The target is acyl carrier protein from Rhizosoleniaceae, possibly a single domain of it.

Target sequence: MSLILQEVQEILSYQFSLKKTEIQPETKFELELGADSRDLLELMAAFEITFDIEIEYEDVVHIITVQDAIDYIEKKKIARDDLYKNLG

Starting binder, a 91-residue minibinder: SEEEERRLEAEFAELVAEVRREIEEVRREARRTGSEELLRLFRRFSFHAGQFEKRLARGGLSARKSRRYLAMLRFLHGRLQDEVAAARAAR

Modelled complex:
Amino acid sequence: MSLILQEVQEILSYQFSLKKTEIQPETKFELELGADSRDLLELMAAFEITFDIEIEYEDVVHIITVQDAIDYIEKKKIARDDLYKNLG
Amino acid sequence: SEEEERRLEAEFAELVAEVRREIEEVRREARRTGSEELLRLFRRFSFHAGQFEKRLARGGLSARKSRRYLAMLRFLHGRLQDEVAAARAAR
């Protein structure tokens, strides 16, 4: 289990009052967790702080499942790390 | 800017201080009503406040991220205050 999944599960467990084991990669934020637009904004802010990335709000429309969020976070972390490597 | 970052940190400190002054009322109403929702909101606020505090201690947090996170904490605080008021009005 990836560290990103574990941290996402922790954030979601607090937001939706669920056990981490009830949150799977295929879990859908809106349809299964009942997330509304304010929940999604809260999650994006939490992800930015936790993973030290910048999230573009226009990309959020493509984040449907927990796995989508993980993939997005991984992409943004890689892009951030590549930027640091190239600043030399 | 560095000035804006310091201002936002001060705003966070004031928000936390305000919530601390309200904590006994939150606990009292939760015990009186048996409301799990009130306790869940408080824990959710406390979790996010703790995460923000830890990130601020590392330094280098942009004003943009700080503004977004503070806005979220203020929203949760407002929900917490509304829930306390609702608990009082109900019984």
């Amino acid at each position: 289990m990836s560290l990103i999944l574990q941290e996402v599960q922790e954030i979601l467990s607090y937001q939706f009052s669920l056990k981490k084991t009830e949150i799977q990669p295929e879990t859908k934020f809106e349809l299964e967790l009942g997330a509304d637009s304010r929940d999604l904004l809260e999650l994006m802010a939490a992800f930015e702080i936790t993973f030290d990335i910048e999230i573009e709000y226009e990309d959020v429309v493509h984040i449907i499942t927990v796995q989508d969020a993980i993939d997005y976070i991984e992409k943004k972390k890689i892009a951030r790390d590549d930027l640091y490597k190239n600043l030399g | 800017s560095e000035e804006e970052e310091r201002r936002l940190e001060a705003e966070f400190a004031e928000l936390v201080a305000e919530v601390r002054r309200e904590i006994e009322e939150v606990r009292r109403e939760a015990r009186r009503t048996g409301s799990e929702e009130l306790l869940r909101l408080f824990r959710r606020f406390s979790f996010h406040a703790g995460q923000f505090e830890k990130r601020l201690a590392r330094g280098g947090l942009s004003a943009r991220k700080s503004r977004r996170y503070l806005a979220m904490l203020r929203f949760l605080h407002g929900r917490l205050q509304d829930e306390v008021a609702a608990a009082r009005a109900a019984r």

Everything below about structure and binding effects comes from computed models; none of it was measured.

Trial 1 was the replacement R43→K, in helix 2 of the binder. The arginine sat loosely near the target's Y14 without settling against it. The change was expected to make no real difference, so the starting design remained the running best. K43 hovered near Y14 in the same loose way. Both side chains are long and positively charged, which probably explains why so little changed.

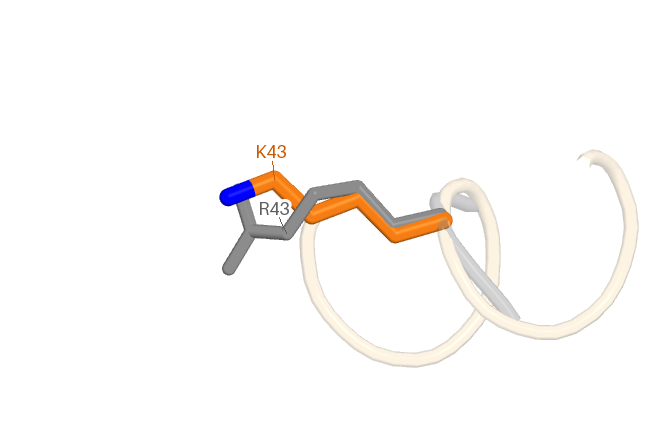
R43→K in close-up, with the old side chain in gray and the new one in orange; no target residue, which would be blue, is close enough to be drawn. These views use one predicted model apiece and draw its polar contacts as dashes; the text counts only contacts that most of the models share.

Trial 2 combined two replacements in helix 3, M72→A/L80→F. M72 lay against the target's E42, while L80 had no steady contact with the target. Together they were expected to help, and the double variant became the running best. A72 still rested against E42, and F80, like the leucine before it, touched nothing on the target steadily. One possible reason is that the small alanine keeps the contact while taking up less room beside an acidic residue. The two changes were never separated, though, so neither can claim the gain.

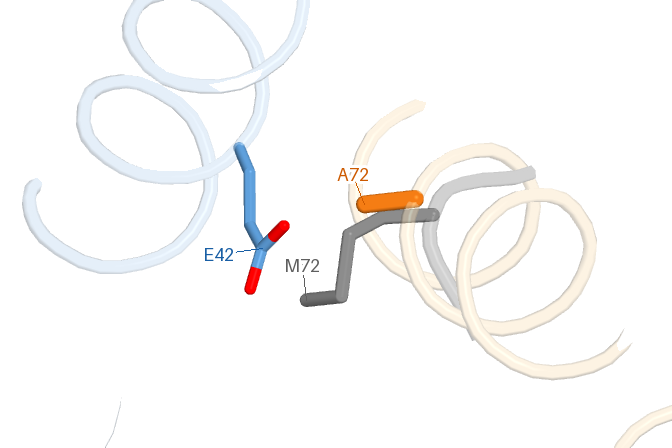
M72→A in close-up, with the target's E42.

Trial 3 was Y69→F, also in helix 3. The tyrosine packed against A45, A46 and I49 on the target, a mostly greasy patch. Removing its hydroxyl was expected to leave binding about where it was, and the running best kept its tyrosine. F69 packed against the same target residues, while the binder's F52 picked up a contact with I49 and its K65 one with E54. The likely reason is that the aromatic ring, which both residues share, does most of the work here.

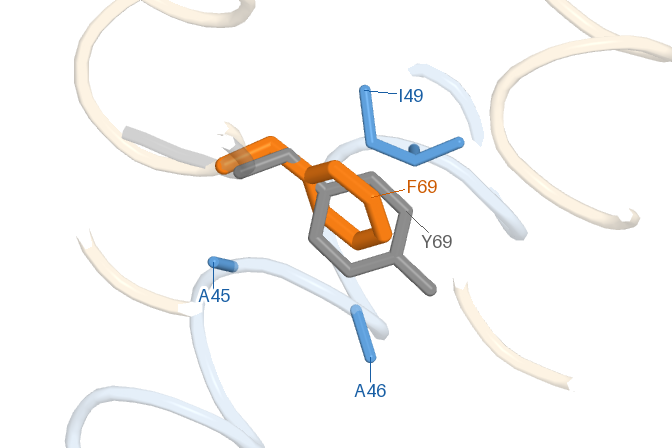
Y69→F in close-up, with the target's A45, A46 and I49.

Trial 4 turned to helix 2 with Q51→K. The glutamine only grazed the target's I49 and T50. This replacement was expected to help, and it was carried forward into the running best. K51 formed a salt bridge with the target's E7, packed against I11 and hydrogen-bonded to T50. A positive charge within reach of an acidic residue is a plausible source of the gain, since the neutral glutamine could not have made that salt bridge.

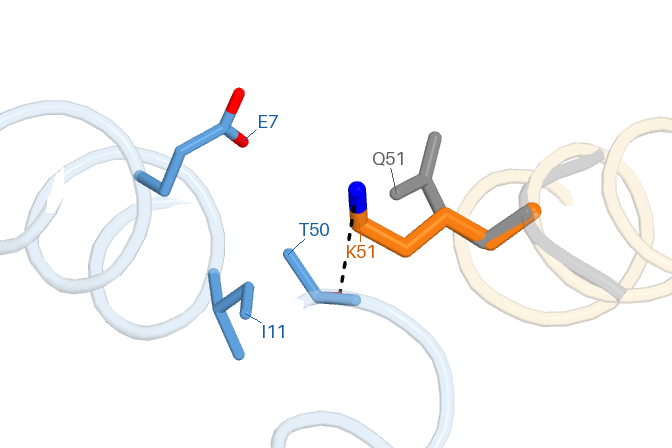
Q51→K in close-up, with the target's E7, I11 and T50.

Trial 5 was K65→Q, in helix 3. The lysine packed against the target's E48, formed a salt bridge with D52 and hydrogen-bonded to the backbone of I53. Giving up its charge was expected to change little, and the running best stayed as it was. Q65 kept the hydrogen bond to the I53 backbone but lost the other contacts. Meanwhile the binder's neighboring R64 gained a salt bridge with the target's E56, which may have made up for some of the loss.

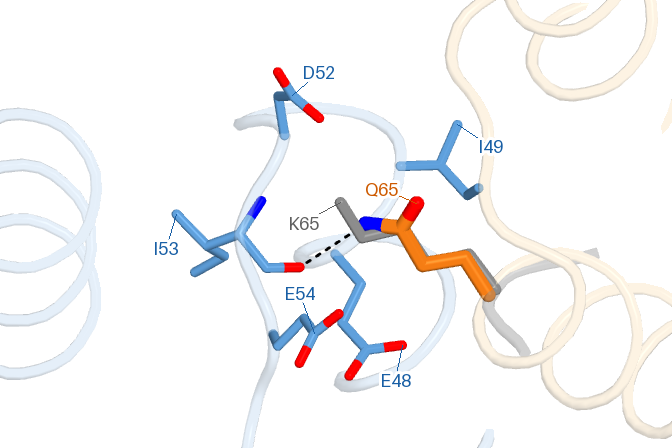
K65→Q in close-up, with the target's E48, I49, D52, I53 and E54.

Trial 6 was F75→W, further along helix 3. The phenylalanine packed against the target's R38. The bulkier tryptophan was expected to be neither better nor worse, so F75 stayed in the running best. W75 packed against R38 too. Both side chains offer a flat aromatic face, and the extra size seems to have brought no further benefit.

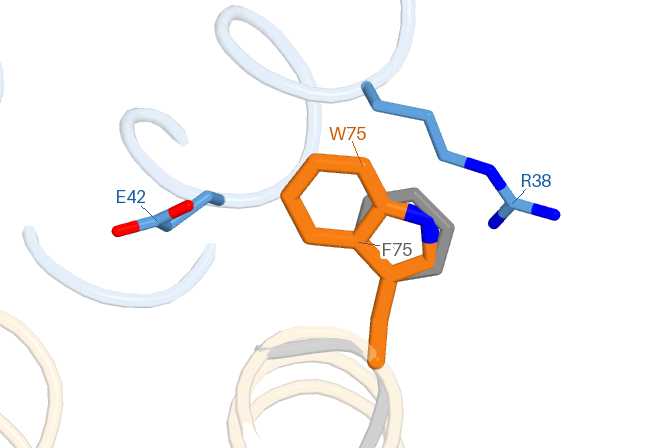
F75→W in close-up, with the target's R38 and E42.

Trial 7 paired A72→S/F75→Y, both in helix 3. In the running best, A72 packed against the target's E42 and F75 against its R38. The pair was expected to hurt, and it was dropped. Y75 still packed against R38, but S72 was left with only loose contact with E42 and A45. The more polar serine may fit this spot less well than alanine, though the trial by itself cannot say which replacement did the damage.

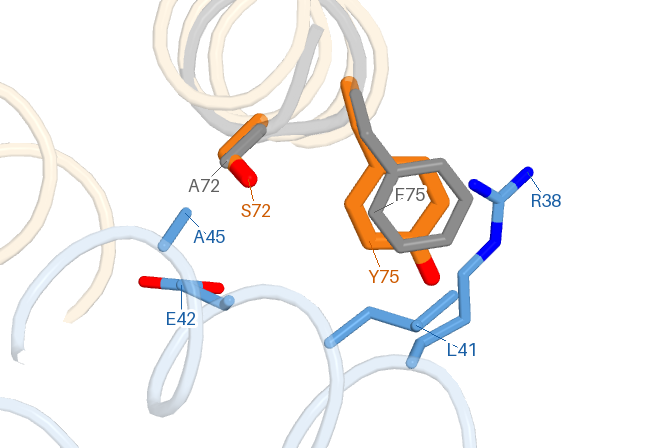
A72→S/F75→Y in close-up, with the target's R38, L41, E42 and A45.

Trial 8 was R40→M, near the start of the binder's helix 2. The arginine packed against S17, in a loop of the target. Swapping it for methionine was expected to have no clear effect, and the running best was unchanged. M40 packed against S17 just as the arginine had. With no acidic partner listed for R40, its charge was probably contributing little.

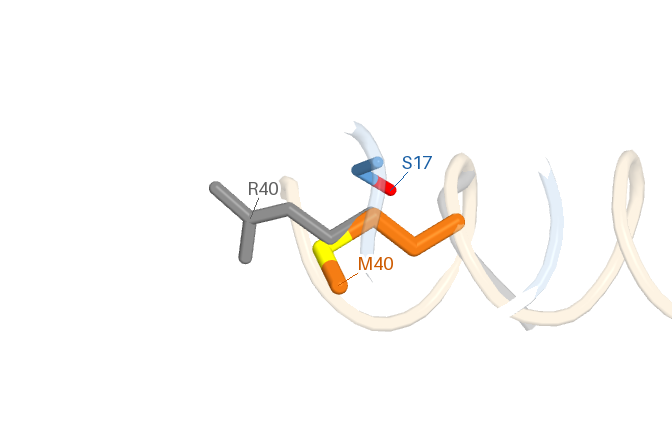
R40→M in close-up, with the target's S17.

Trial 9 was R44→W, in helix 2. The arginine packed against the target's Q15 and formed salt bridges with D39 and E42. Its replacement was expected to hurt, so R44 was kept. W44 did find contacts, packing against Y14 and E42 and hydrogen-bonding to E42, but the salt bridges were gone. The binder's H48 also lost its contacts with E42, and K51 shifted from I11 toward I49 and T50. The likeliest reason is the lost positive charge, which an aromatic ring cannot replace beside two acidic residues.

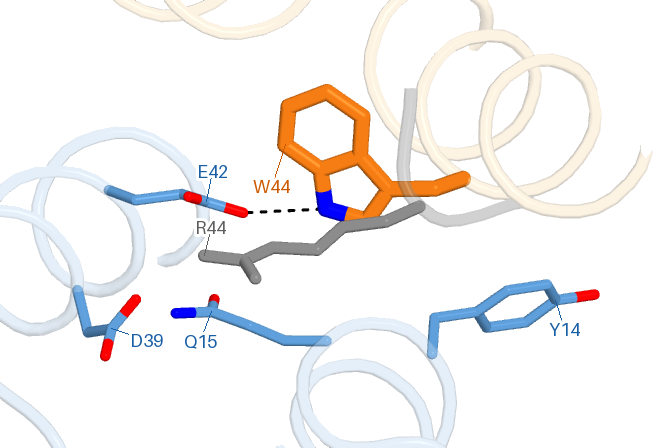
R44→W in close-up, with the target's Y14, Q15, D39 and E42.

Trial 10 combined F47→R/R58→H, both in helix 2. F47 packed against the target's E10, I11 and Y14, while R58 was only loosely near D52. The pair was expected to hurt badly, and the running best stood. The model could not place this variant on the target with any confidence, so there are no new contacts to interpret. Replacing a large greasy ring with a charged side chain next to I11 and Y14 is the more obvious suspect, given how little R58 was touching, but the two changes were not tested apart.

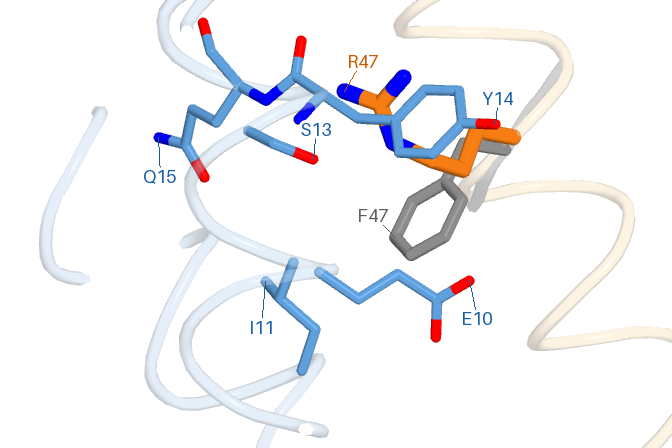
F47→R in close-up, with the variant laid onto the earlier design's pose and the target's E10, I11, S13, Y14 and Q15 drawn.

Trial 11 returned to helix 3 with F75→D. As before, the phenylalanine packed against the target's R38. Even this drastic change of character was expected to make no real difference, and the running best kept F75. D75 formed a salt bridge with R38, so one kind of contact seems to have stood in for another. The binder's R79 also came close to R38, an unfavorable pairing of like charges that may have offset some of the benefit.

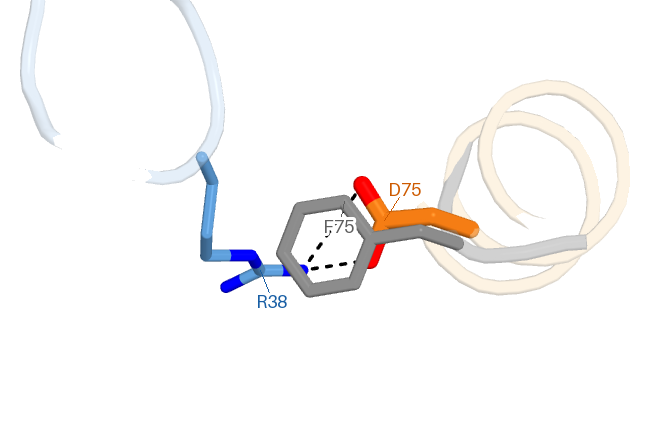
F75→D in close-up, with the target's R38.

Trial 12 was F12→L, in helix 1. The phenylalanine had no steady contact with the target. The replacement was expected to help greatly, and it joined the running best. L12 did not touch the target either. Elsewhere, the binder's K51 moved from I11 to I49 and T50, and F52 gained a contact with I49, while R44 lost its salt bridge with D39 and L61 its contact with I49. That mix of gains and losses does not explain so large an effect, and the cause remains open.

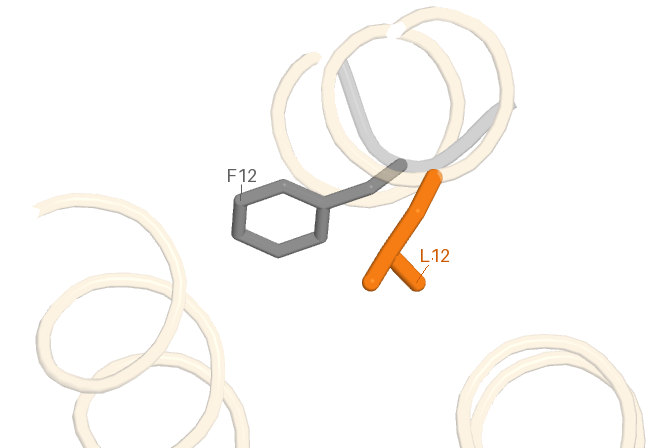
F12→L in close-up, with the old binder laid onto the new pose; no target residue is close enough to be drawn.

Trial 13 was R44→I, back in helix 2. In the new running best, the arginine packed against the target's Y14 and Q15 and held a salt bridge with E42. Isoleucine was expected to hurt badly, and R44 stayed. I44 sat only loosely near Y14 and Q15. The binder's H48 gained a hydrogen bond to Q15, but K51 lost its salt bridge with E7 and L76 its contact with A45. Isoleucine is shorter and uncharged, so it probably cannot serve an acidic neighbor as arginine does.

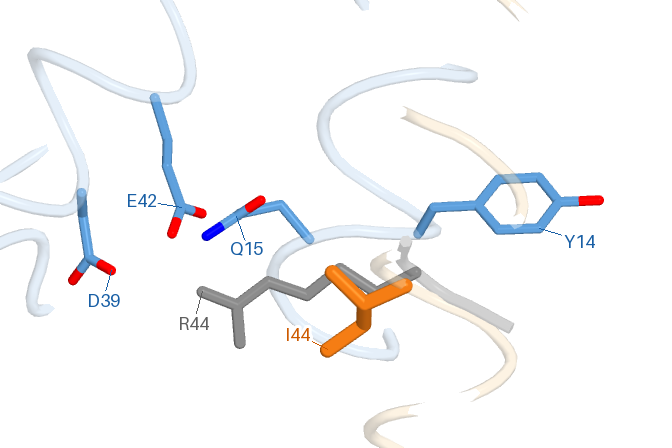
R44→I in close-up, with the target's Y14, Q15, D39 and E42.

Trial 14 was R40→Q, in helix 2. The arginine was now only loosely near the target's S17. The replacement was expected to leave binding much the same, and the running best did not change. Q40 formed a hydrogen bond to S17, a reasonable match of polar groups, but one that apparently added little at this spot.

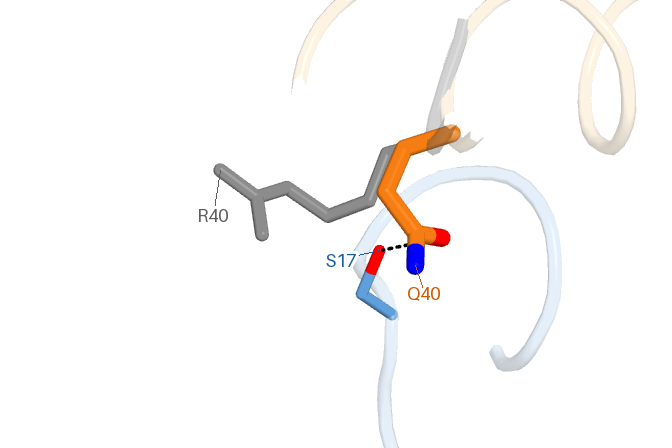
R40→Q in close-up, with the target's S17.

Trial 15 was K51→Q, which restored the starting residue in helix 2. The lysine held a salt bridge with the target's E7 and packed against I49 and T50. Going back to glutamine was expected to be roughly neutral, and the running best kept its lysine. Q51 packed against I49 and hydrogen-bonded to T50, but lost the link to E7. The binder's R55 gained a contact with D52. The contacts that remained may have been enough to cover the missing charge in this version of the design.

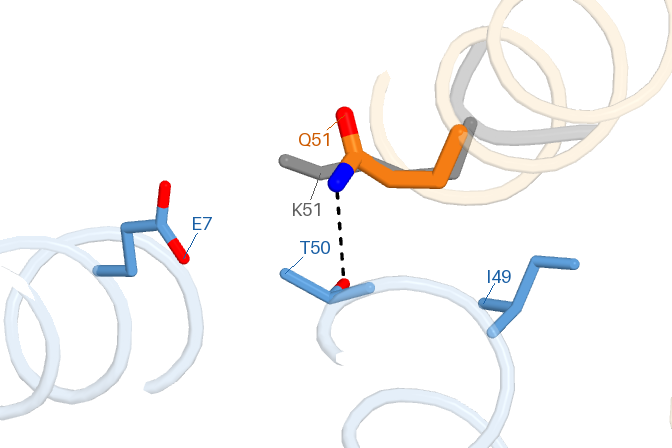
K51→Q in close-up, with the target's E7, I49 and T50.

Trial 16 tested F75→Y by itself in helix 3. The phenylalanine now packed against the target's L41 and E42. The tyrosine was expected to neither help nor hurt noticeably, and F75 remained. Y75 kept both contacts and added a hydrogen bond to the backbone of R38. The binder's F45 gained a contact with E42 and its R79 moved away from R38, but R68 lost a salt bridge with E54. The gains and that loss may roughly cancel.

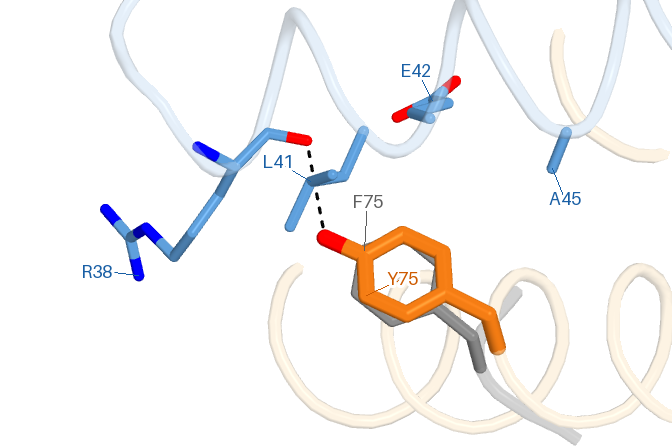
F75→Y in close-up, with the target's R38, L41, E42 and A45.

Trial 17 repeated R43→K in the current running best. This time the arginine packed properly against the target's Y14. The replacement was again expected to make no real difference, and R43 was retained. K43 packed against Y14 as well, in keeping with the idea that either long, positively charged side chain will do here.

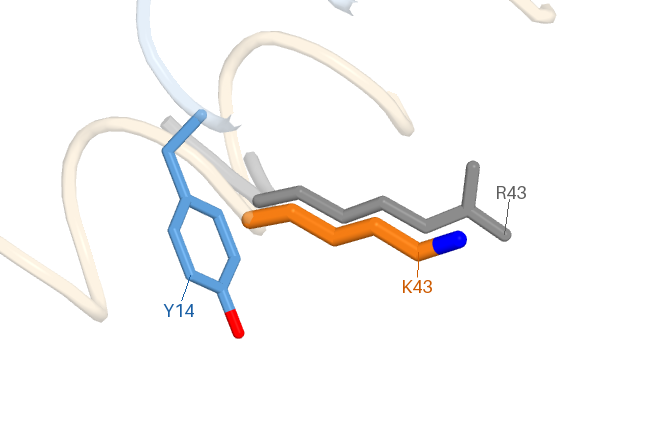
R43→K in close-up, with the target's Y14.

The overall best is therefore the design from trial 12, which carries F12→L, Q51→K, M72→A and L80→F. It is predicted to bind far better than the starting design, with a confidently modelled interface.

Final sequence: SEEEERRLEAELAELVAEVRREIEEVRREARRTGSEELLRLFRRFSFHAGKFEKRLARGGLSARKSRRYLAALRFLHGRFQDEVAAARAAR

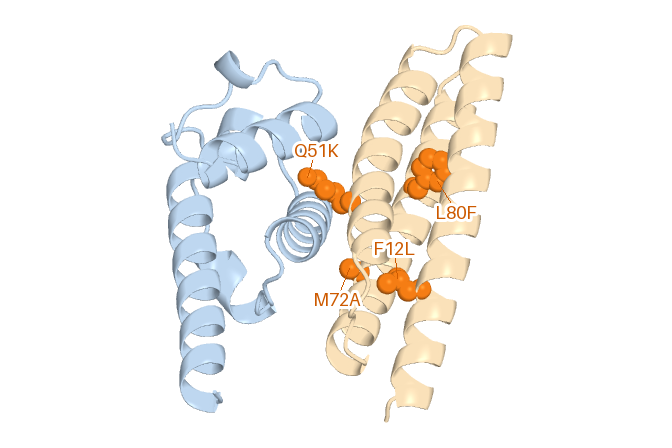
The whole final complex, with the target in pale blue, the binder in pale orange and the side chains that differ from the start shown as orange spheres.

What the predictions favor against this target is a basic binder surface with a few greasy anchors. The target presents acidic residues such as E7, E42, E48, D52 and E54, and in the final model the binder's K51, R44, R68, K65 and R64 pair with them. Of these, position 44 has the clearest case: it wants arginine, since both tryptophan and isoleucine were expected to hurt. Lysine was not tried there.

Position 47 appears to need a large greasy ring against I11 and Y14, and a charged residue looks like one to avoid, with the caveat that F47→R was tried only alongside R58→H. Position 69 wants an aromatic ring, and phenylalanine served about as well as tyrosine. Position 72 seems to prefer a small, nonpolar alanine. Serine fared worse there, but in company with F75→Y, which did no harm when tested alone in a later design.

Other positions are forgiving. Position 75 took tryptophan, tyrosine and even aspartate without a clear change, position 40 accepted methionine or glutamine, and position 43 accepted lysine. At position 65, glutamine did about as well as lysine. At position 51, lysine was expected to help when it first came in, yet glutamine matched it once F12→L was present, so its value seems to depend on the rest of the design.

Finally, don't look only at the interface. The largest expected gain came from leucine at position 12, which never touches the target, and the contacts do not say why.